Engineer: The starting design is a 63-residue minibinder: SPELRREVERYIEELERRQPEMSHFEFQYSKEMIKSIGEDLKEEGDYETYSRAEAVLKKYANQ

Its target is a phage baseplate upper protein from Thermophilibacter, possibly just one domain of it: MILDIDKSMPDVGPVYIRSGESGVAMSAEIVDQGVPADLTGMTATFRAMWRGGHGEAACTVDGSEVSWTMPAVPVPGRLLAAYVELSCGGSVITTQEIEMHAEEAAEWKCSTPSSI

Folding the sequences together gives this model.
Amino acid sequence: MILDIDKSMPDVGPVYIRSGESGVAMSAEIVDQGVPADLTGMTATFRAMWRGGHGEAACTVDGSEVSWTMPAVPVPGRLLAAYVELSCGGSVITTQEIEMHAEEAAEWKCSTPSSI
Amino acid sequence: SPELRREVERYIEELERRQPEMSHFEFQYSKEMIKSIGEDLKEEGDYETYSRAEAVLKKYANQ
């Protein structure tokens, strides 16, 4: 996906994940007005918010690309927010929002028969 | 619901008290929670508390 540092840009997506699932690899190219941004020396953190909680993932930065492993999102529905946070020397920039949806996993319906 | 009203009022109080010291993340999270709880209060018919939550969000809309 492509994420602009201009917060006024429309949300990117929709992006679908499964609630409670972790370890899903994601990546984005960070751009400034459509031009790939040089992220050298910056720290990037993916942030997600939902009703009653939040999750974070440190990003690997390579040129203009950031990559992360999705944190587990324990509730279904559209996330309240999802974005990449860029920091350097105490300054903080957030990208345009990702429209992210957590879908209920089918296993929440499963009964565990291990009692016998 | 008294519980939802109390919860949104806690987020509003925290935002108003600590806003100058909040990190970018804390500030955005507080606004998102106030918005989400406020919509639940509107759905329950607590329009007074919903309107208070919306007024707070408007106050901080450009931050």
């Amino acid at each position: 996906m492509i994420l602009d540092i201009d917060k006024s840009m429309p949300d990117v997506g929709p992006v679908y994940i499964r609630s409670g699932e972790s370890g899903v690899a994601m990546s984005a190219e960070i751009v400034d007005q459509g031009v790939p941004a040089d992220l050298t020396g910056m720290t990037a953190t993916f942030r997600a918010m939902w009703r009653g909680g939040h999750g974070e993932a440190a990003c690997t930065v390579d040129g203009s690309e950031v990559s992360w492993t999705m944190p587990a999102v324990p509730v279904p529905g559209r996330l309240l927010a999802a974005y990449v946070e860029l920091s350097c020397g105490g300054s903080v920039i957030t990208t345009q929002e990702i429209e992210m949806h957590a879908e209920e996993a089918a296993e929440w319906k499963c009964s565990t028969p291990s009692s016998i | 619901s008294p519980e939802l009203r109390r919860e949104v009022e806690r987020y509003i109080e925290e935002l108003e008290r600590r806003q100058p010291e909040m990190s970018h993340f804390e500030f955005q999270y507080s606004k998102e929670m106030i918005k989400s709880i406020g919509e639940d209060l509107k759905e329950e018919g607590d329009y007074e508390t919903y309107s208070r939550a919306e007024a707070v969000l408007k106050k901080y809309a450009n931050q």

How does the binder sit?

Analyst: All structures and outcomes here are computed rather than measured, so real binding may differ. The binder lays its second helix across several target strands and the loop holding R51 and G52. At one end, binder H24 touches target V92, while binder F25 and Y29 cover the patch around target M49 and H54. Binder E32 lies in the middle, and binder M33, S36, I37 and D40 gather around target R51.

Engineer: Binder E32 rests against target M49, L80 and A81. What does E32L do?

Analyst: Predicted binding is about the same, so the starting design remains the current lead. Leucine touches only target L80. Its better match to a nonpolar patch may offset the lost contacts.

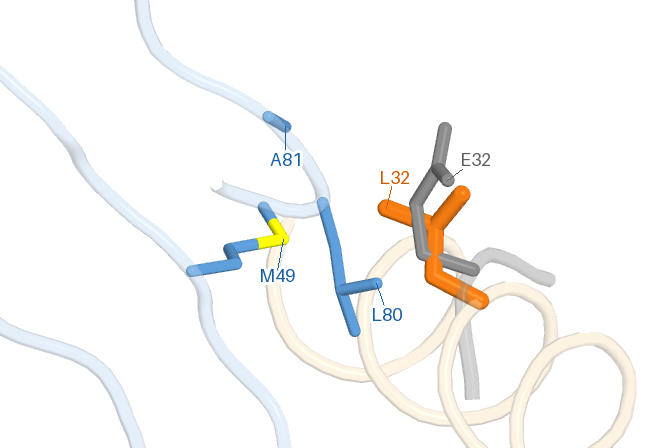
E32L beside target M49, L80 and A81, with the old side chain gray, the new one orange and target residues blue. These views use one predicted model apiece and draw its polar contacts as dashes; only those that persist from model to model count as bonds in the text.

Engineer: Binder S36 hydrogen-bonds to target R51 and touches L80. How does S36E fare?

Analyst: It comes out far behind in the prediction, with no reliable placement of the binder. Glutamate could in principle pair with arginine, but it may be too long for this spot.

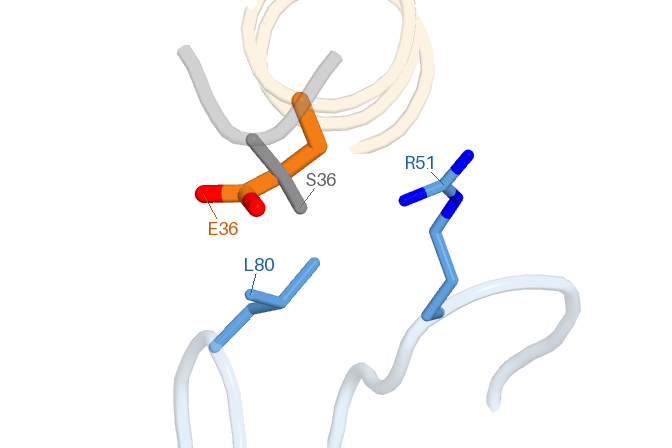
S36E with target R51 and L80.

Engineer: What about E32L/M33Q? It repeats the replacement near target L80 and changes a methionine lying against target R51.

Analyst: This design is predicted to bind far better and becomes the current lead. Binder L32 touches target L80, while Q33 keeps the contact with target R51 and adds hydrogen bonds to the backbone of W50 and G52. Since E32L alone changes little, the glutamine's amide probably drives the gain, though the two replacements may cooperate.

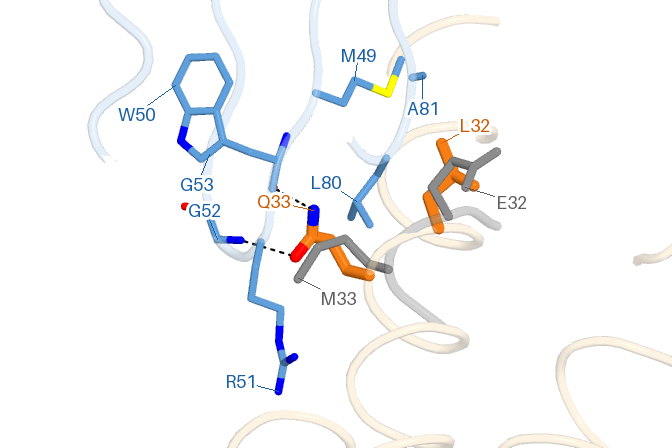
E32L/M33Q with target W50, R51, G52 and L80.

Engineer: Binder Y29 contacts target M49, G53 and H54 and bonds to the G53 backbone, and binder I37 leans on target R51. What happens with Y29W/I37Q?

Analyst: The calculation strongly disfavors it and finds no convincing arrangement of the complex. Tryptophan may be too bulky, or glutamine may support the arginine poorly, but their effects cannot be separated.

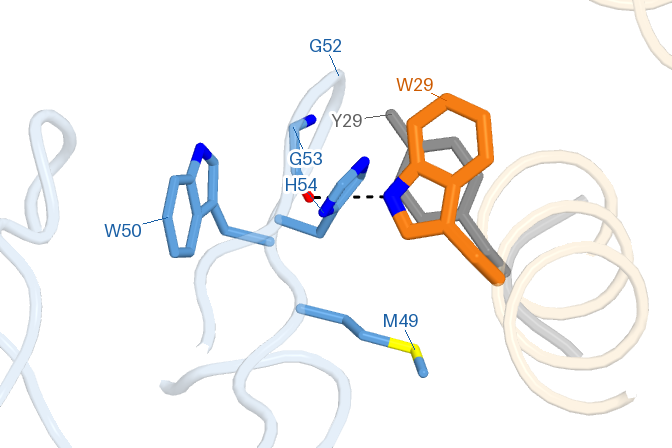
Y29W with target M49, G53 and H54.

Engineer: In the binder's first helix, Y11 only grazes target G52. How does Y11L compare?

Analyst: Predicted binding is much weaker. Leucine makes no lasting target contact, but so small a loss hardly explains the result. Perhaps the tyrosine helps hold the binder's helices in position.

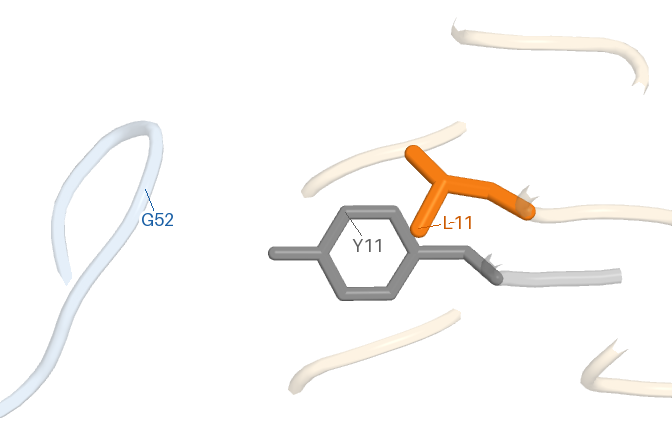
Y11L with target G52.

Engineer: Back at binder S36, which meets target R51 and L80, what does S36W give?

Analyst: It is predicted to bind far worse, and the binder's position becomes uncertain. With glutamate and tryptophan both disfavored despite their different chemistry, limited room or loss of the serine's hydrogen bond is a plausible cause.

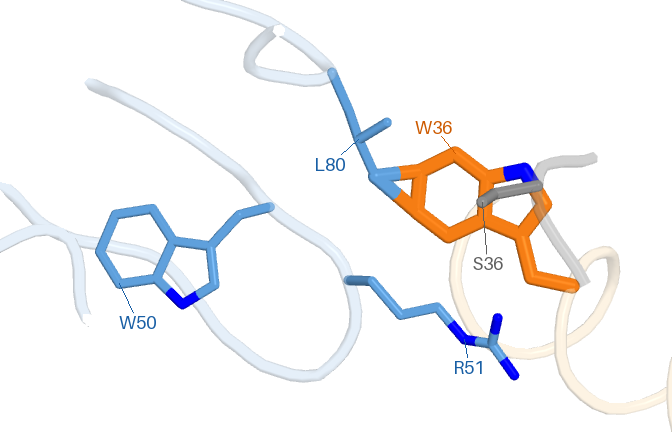
S36W with target W50, R51 and L80.

Engineer: Binder Q19, in the first helix, has no consistent contact with the target. And Q19A?

Analyst: It comes out ahead in the prediction and joins the current lead. Alanine makes no regular contact either, so the interface offers no explanation. Its tendency to form helices might steady the binder.

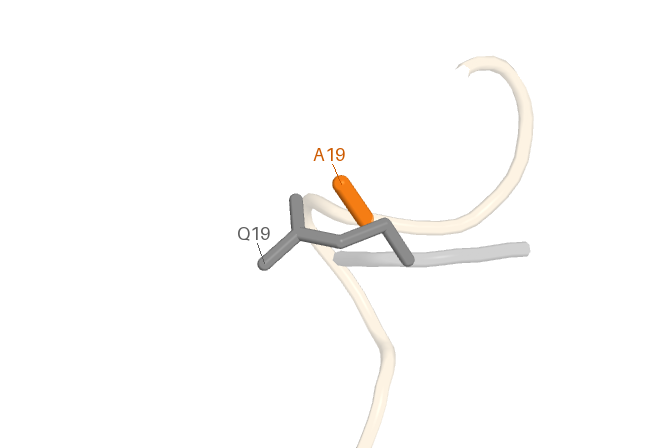
Q19A, with no target residue near enough to draw.

Engineer: Binder Q28 touches target M49 and Y83 and hydrogen-bonds to that tyrosine. What follows from Q28I?

Analyst: Predicted binding is stronger, and the replacement is carried forward. Isoleucine keeps only the contact with target M49. A nonpolar neighbor for that methionine may be worth more than a hydrogen bond that competes with water.

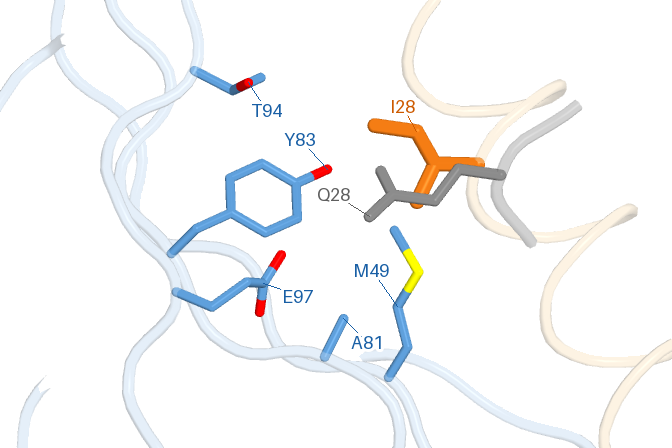
Q28I with target M49 and Y83.

Engineer: Binder Q33 bonds to the backbone of target W50 and G52 and lies against R51. How does Q33N do?

Analyst: It falls far behind the current lead in the prediction. Asparagine keeps the bond to target G52 but loses W50 and R51, while binder Y29 gains a contact with G52. The same amide on a side chain one carbon shorter probably cannot reach both backbone sites.

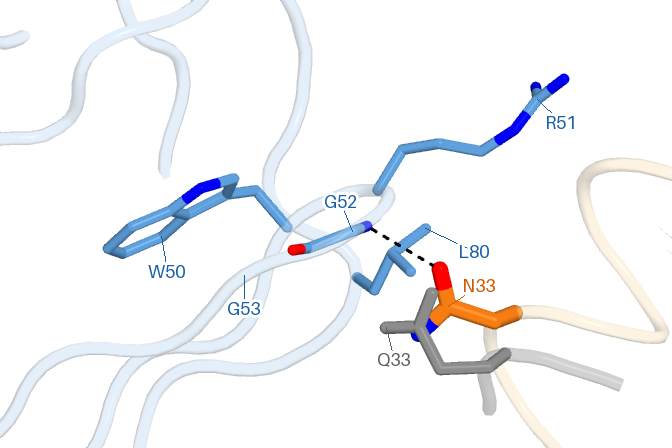
Q33N with target W50, R51 and G52.

Engineer: Binder D40 forms a salt bridge with target R51. What is the effect of D40Y?

Analyst: The design is heavily disfavored by the calculation. Tyrosine only brushes target R51, and binder S36 loses its hydrogen bond to that arginine, although binder H24 picks up target V92. The aspartate's charge likely both attracts the arginine and positions it for the serine.

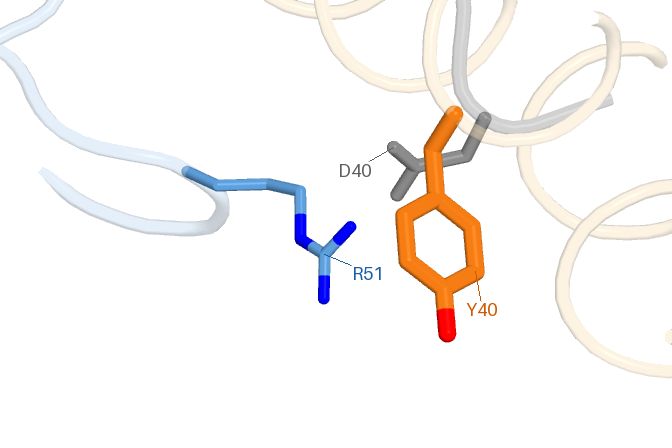
D40Y with target R51.

Engineer: Binder F25 sits against target R47, M49 and H54. What about F25Y?

Analyst: It is predicted to bind much worse. Tyrosine retains only target M49. Binder Y29 loses target H54 and its bond to G52, and binder S36 loses target L80, despite new contacts for binder I28 and L32. The added hydroxyl may fit poorly here and unsettle the neighboring interactions.

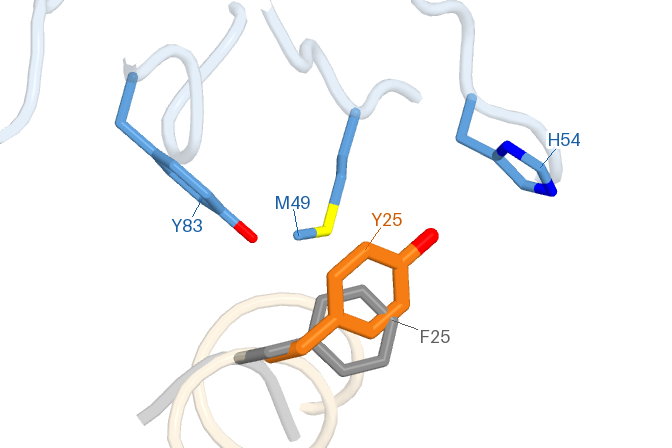
F25Y with target M49, H54 and Y83, the old binder laid onto the new pose.

Engineer: Binder I37 rests on target R51. How does I37D turn out?

Analyst: Predicted binding is far weaker, with no dependable docking of the binder. Arginine has a hydrocarbon stem as well as a charged tip, and this position may need to offer it a nonpolar surface. Another acid close to binder D40 could also be repelled.

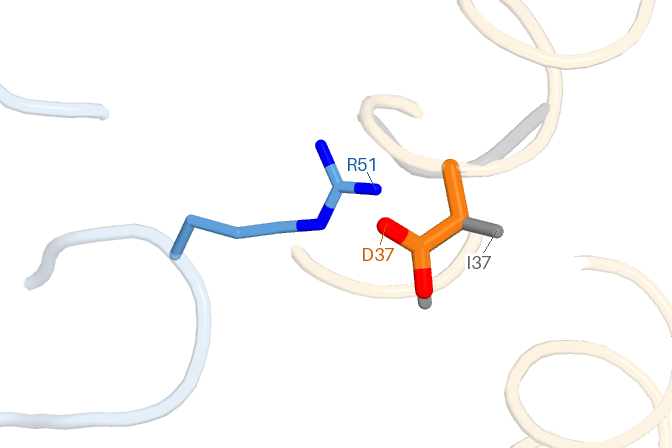
I37D with target R51, the variant laid onto the earlier design's pose.

Engineer: In the current lead, binder Y29 covers target M49, G53 and H54 and bonds to the backbone of both G52 and G53. What does Y29S do?

Analyst: The prediction puts it far behind. Serine touches only target M49. It still has a hydroxyl, but presumably lacks the length to reach the backbone and the ring to cover the surface.

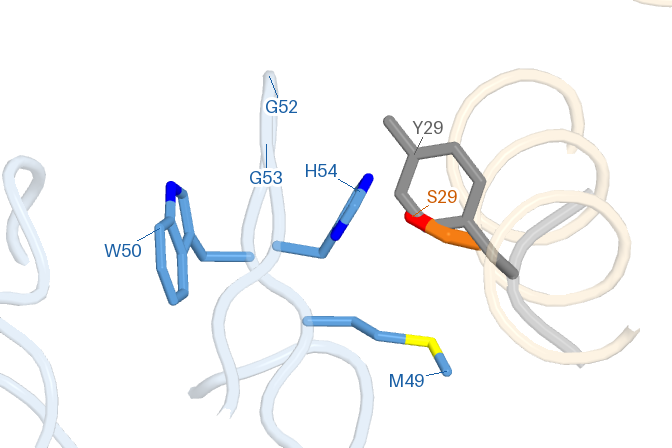
Y29S with target M49, G52, G53 and H54.

Engineer: Y29F/Q33E changes both binder residues that bond to the target backbone, at W50, G52 and G53. Where does it land?

Analyst: The calculation disfavors it by a wide margin. Phenylalanine keeps the ring contacts but makes neither hydrogen bond. Glutamate still touches target R51 and bonds to G52, but loses W50. The missing backbone bonds are a likely cause, though neither replacement can be blamed alone.

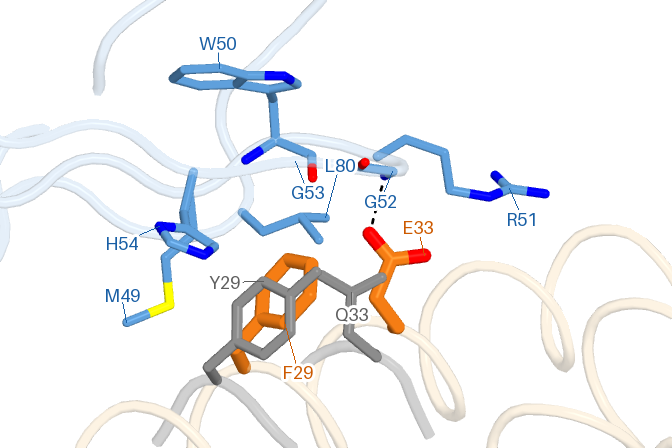
Y29F/Q33E with target M49 through H54.

Engineer: And Q33L, at the binder glutamine that engages target W50, R51 and G52?

Analyst: That design is predicted to bind far worse, and no well-defined complex emerges. Leucine's side chain cannot form hydrogen bonds. Together with methionine and asparagine, it suggests that this position needs both glutamine's reach and its amide.

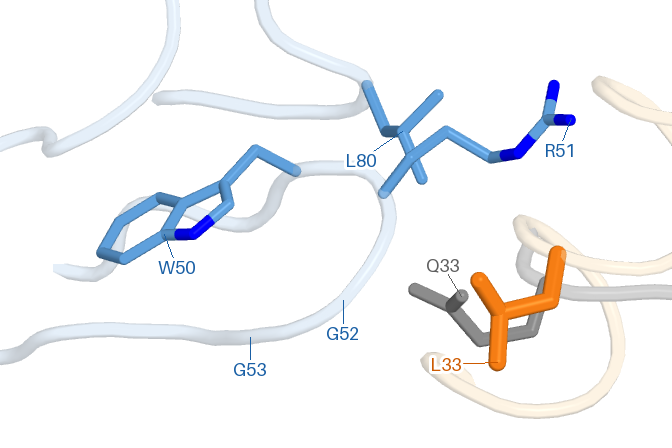
Q33L with target W50, R51 and G52.

Engineer: What about Y29N, where the binder's tyrosine spans target M49, H54 and the two glycines?

Analyst: Predicted binding is much weaker. Asparagine touches only target M49, and the binder shifts. Its H24 and L32 gain contacts, but its F25 loses target R47, and its Q33 and S36 lose their bonds to target G52 and R51, respectively. As with serine, a small polar group seems unable to stand in for the ring and hydroxyl.

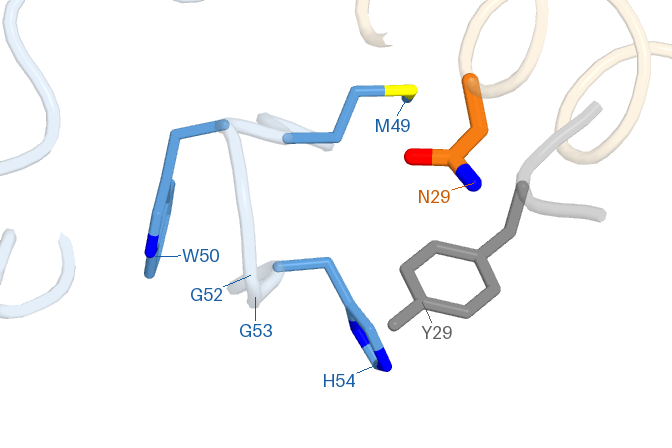
Y29N with target M49, G52, G53 and H54.

Engineer: Binder H24 now touches target T94, and binder S36 still meets target R51 and L80. How does H24R/S36D fare?

Analyst: It comes out behind in the prediction. Binder R24 touches target K7 and bonds to T94 and the T95 backbone, while binder D36 forms salt bridges with target R51 and R78. The binder shifts, and its I28 and L32 gain contacts, but its F25 loses target R47 and its Y29 loses target H54 and the G52 bond. Disturbing the aromatic pair may outweigh the gains, though each replacement's share is unknown.

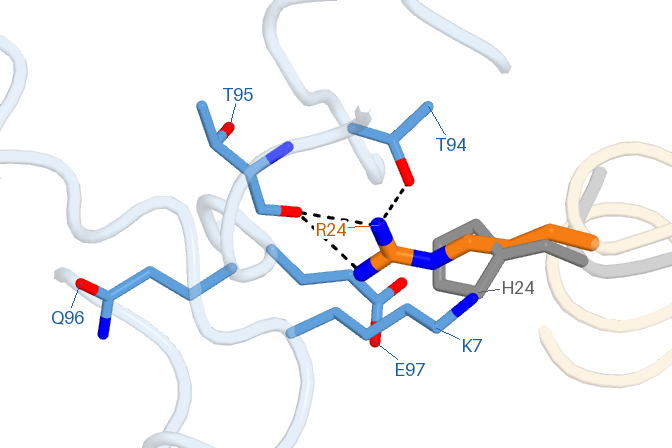
H24R with target K7, T94 and T95, the old binder laid onto the new pose.

Engineer: Which design is best overall?

Analyst: The one carrying Q19A/Q28I/E32L/M33Q, which has a confidently modelled interface and is predicted to bind far better than the start. Its sequence is: SPELRREVERYIEELERRAPEMSHFEFIYSKLQIKSIGEDLKEEGDYETYSRAEAVLKKYANQ

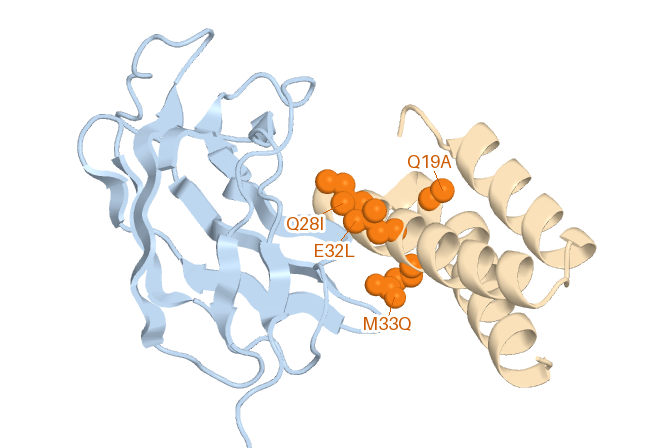
The final complex, with the target pale blue, the binder pale orange and side chains that differ from the start as orange spheres.

Engineer: So what does this target want from a binder?

Analyst: The predictions favor a helix that covers target M49 and H54, bonds to the backbone between them and surrounds R51. On the binder, that means phenylalanine at 25, tyrosine at 29 for its ring and hydroxyl, and glutamine at 33 to bridge target W50 and G52. Nonpolar isoleucine suits binder position 28, while leucine is tolerated at 32. Around target R51, they favor the binder's small S36, nonpolar I37 and acidic D40. In the first helix they prefer Y11 and A19, for reasons the contacts leave open.

They argue against a hydroxyl on the ring at binder position 25, small residues at 29, a shorter or nonpolar side chain at 33, bulk at 36, an acid at 37 and trading away the charge at 40. Even extra salt bridges bring no predicted benefit in a design where the aromatic pair loses contacts.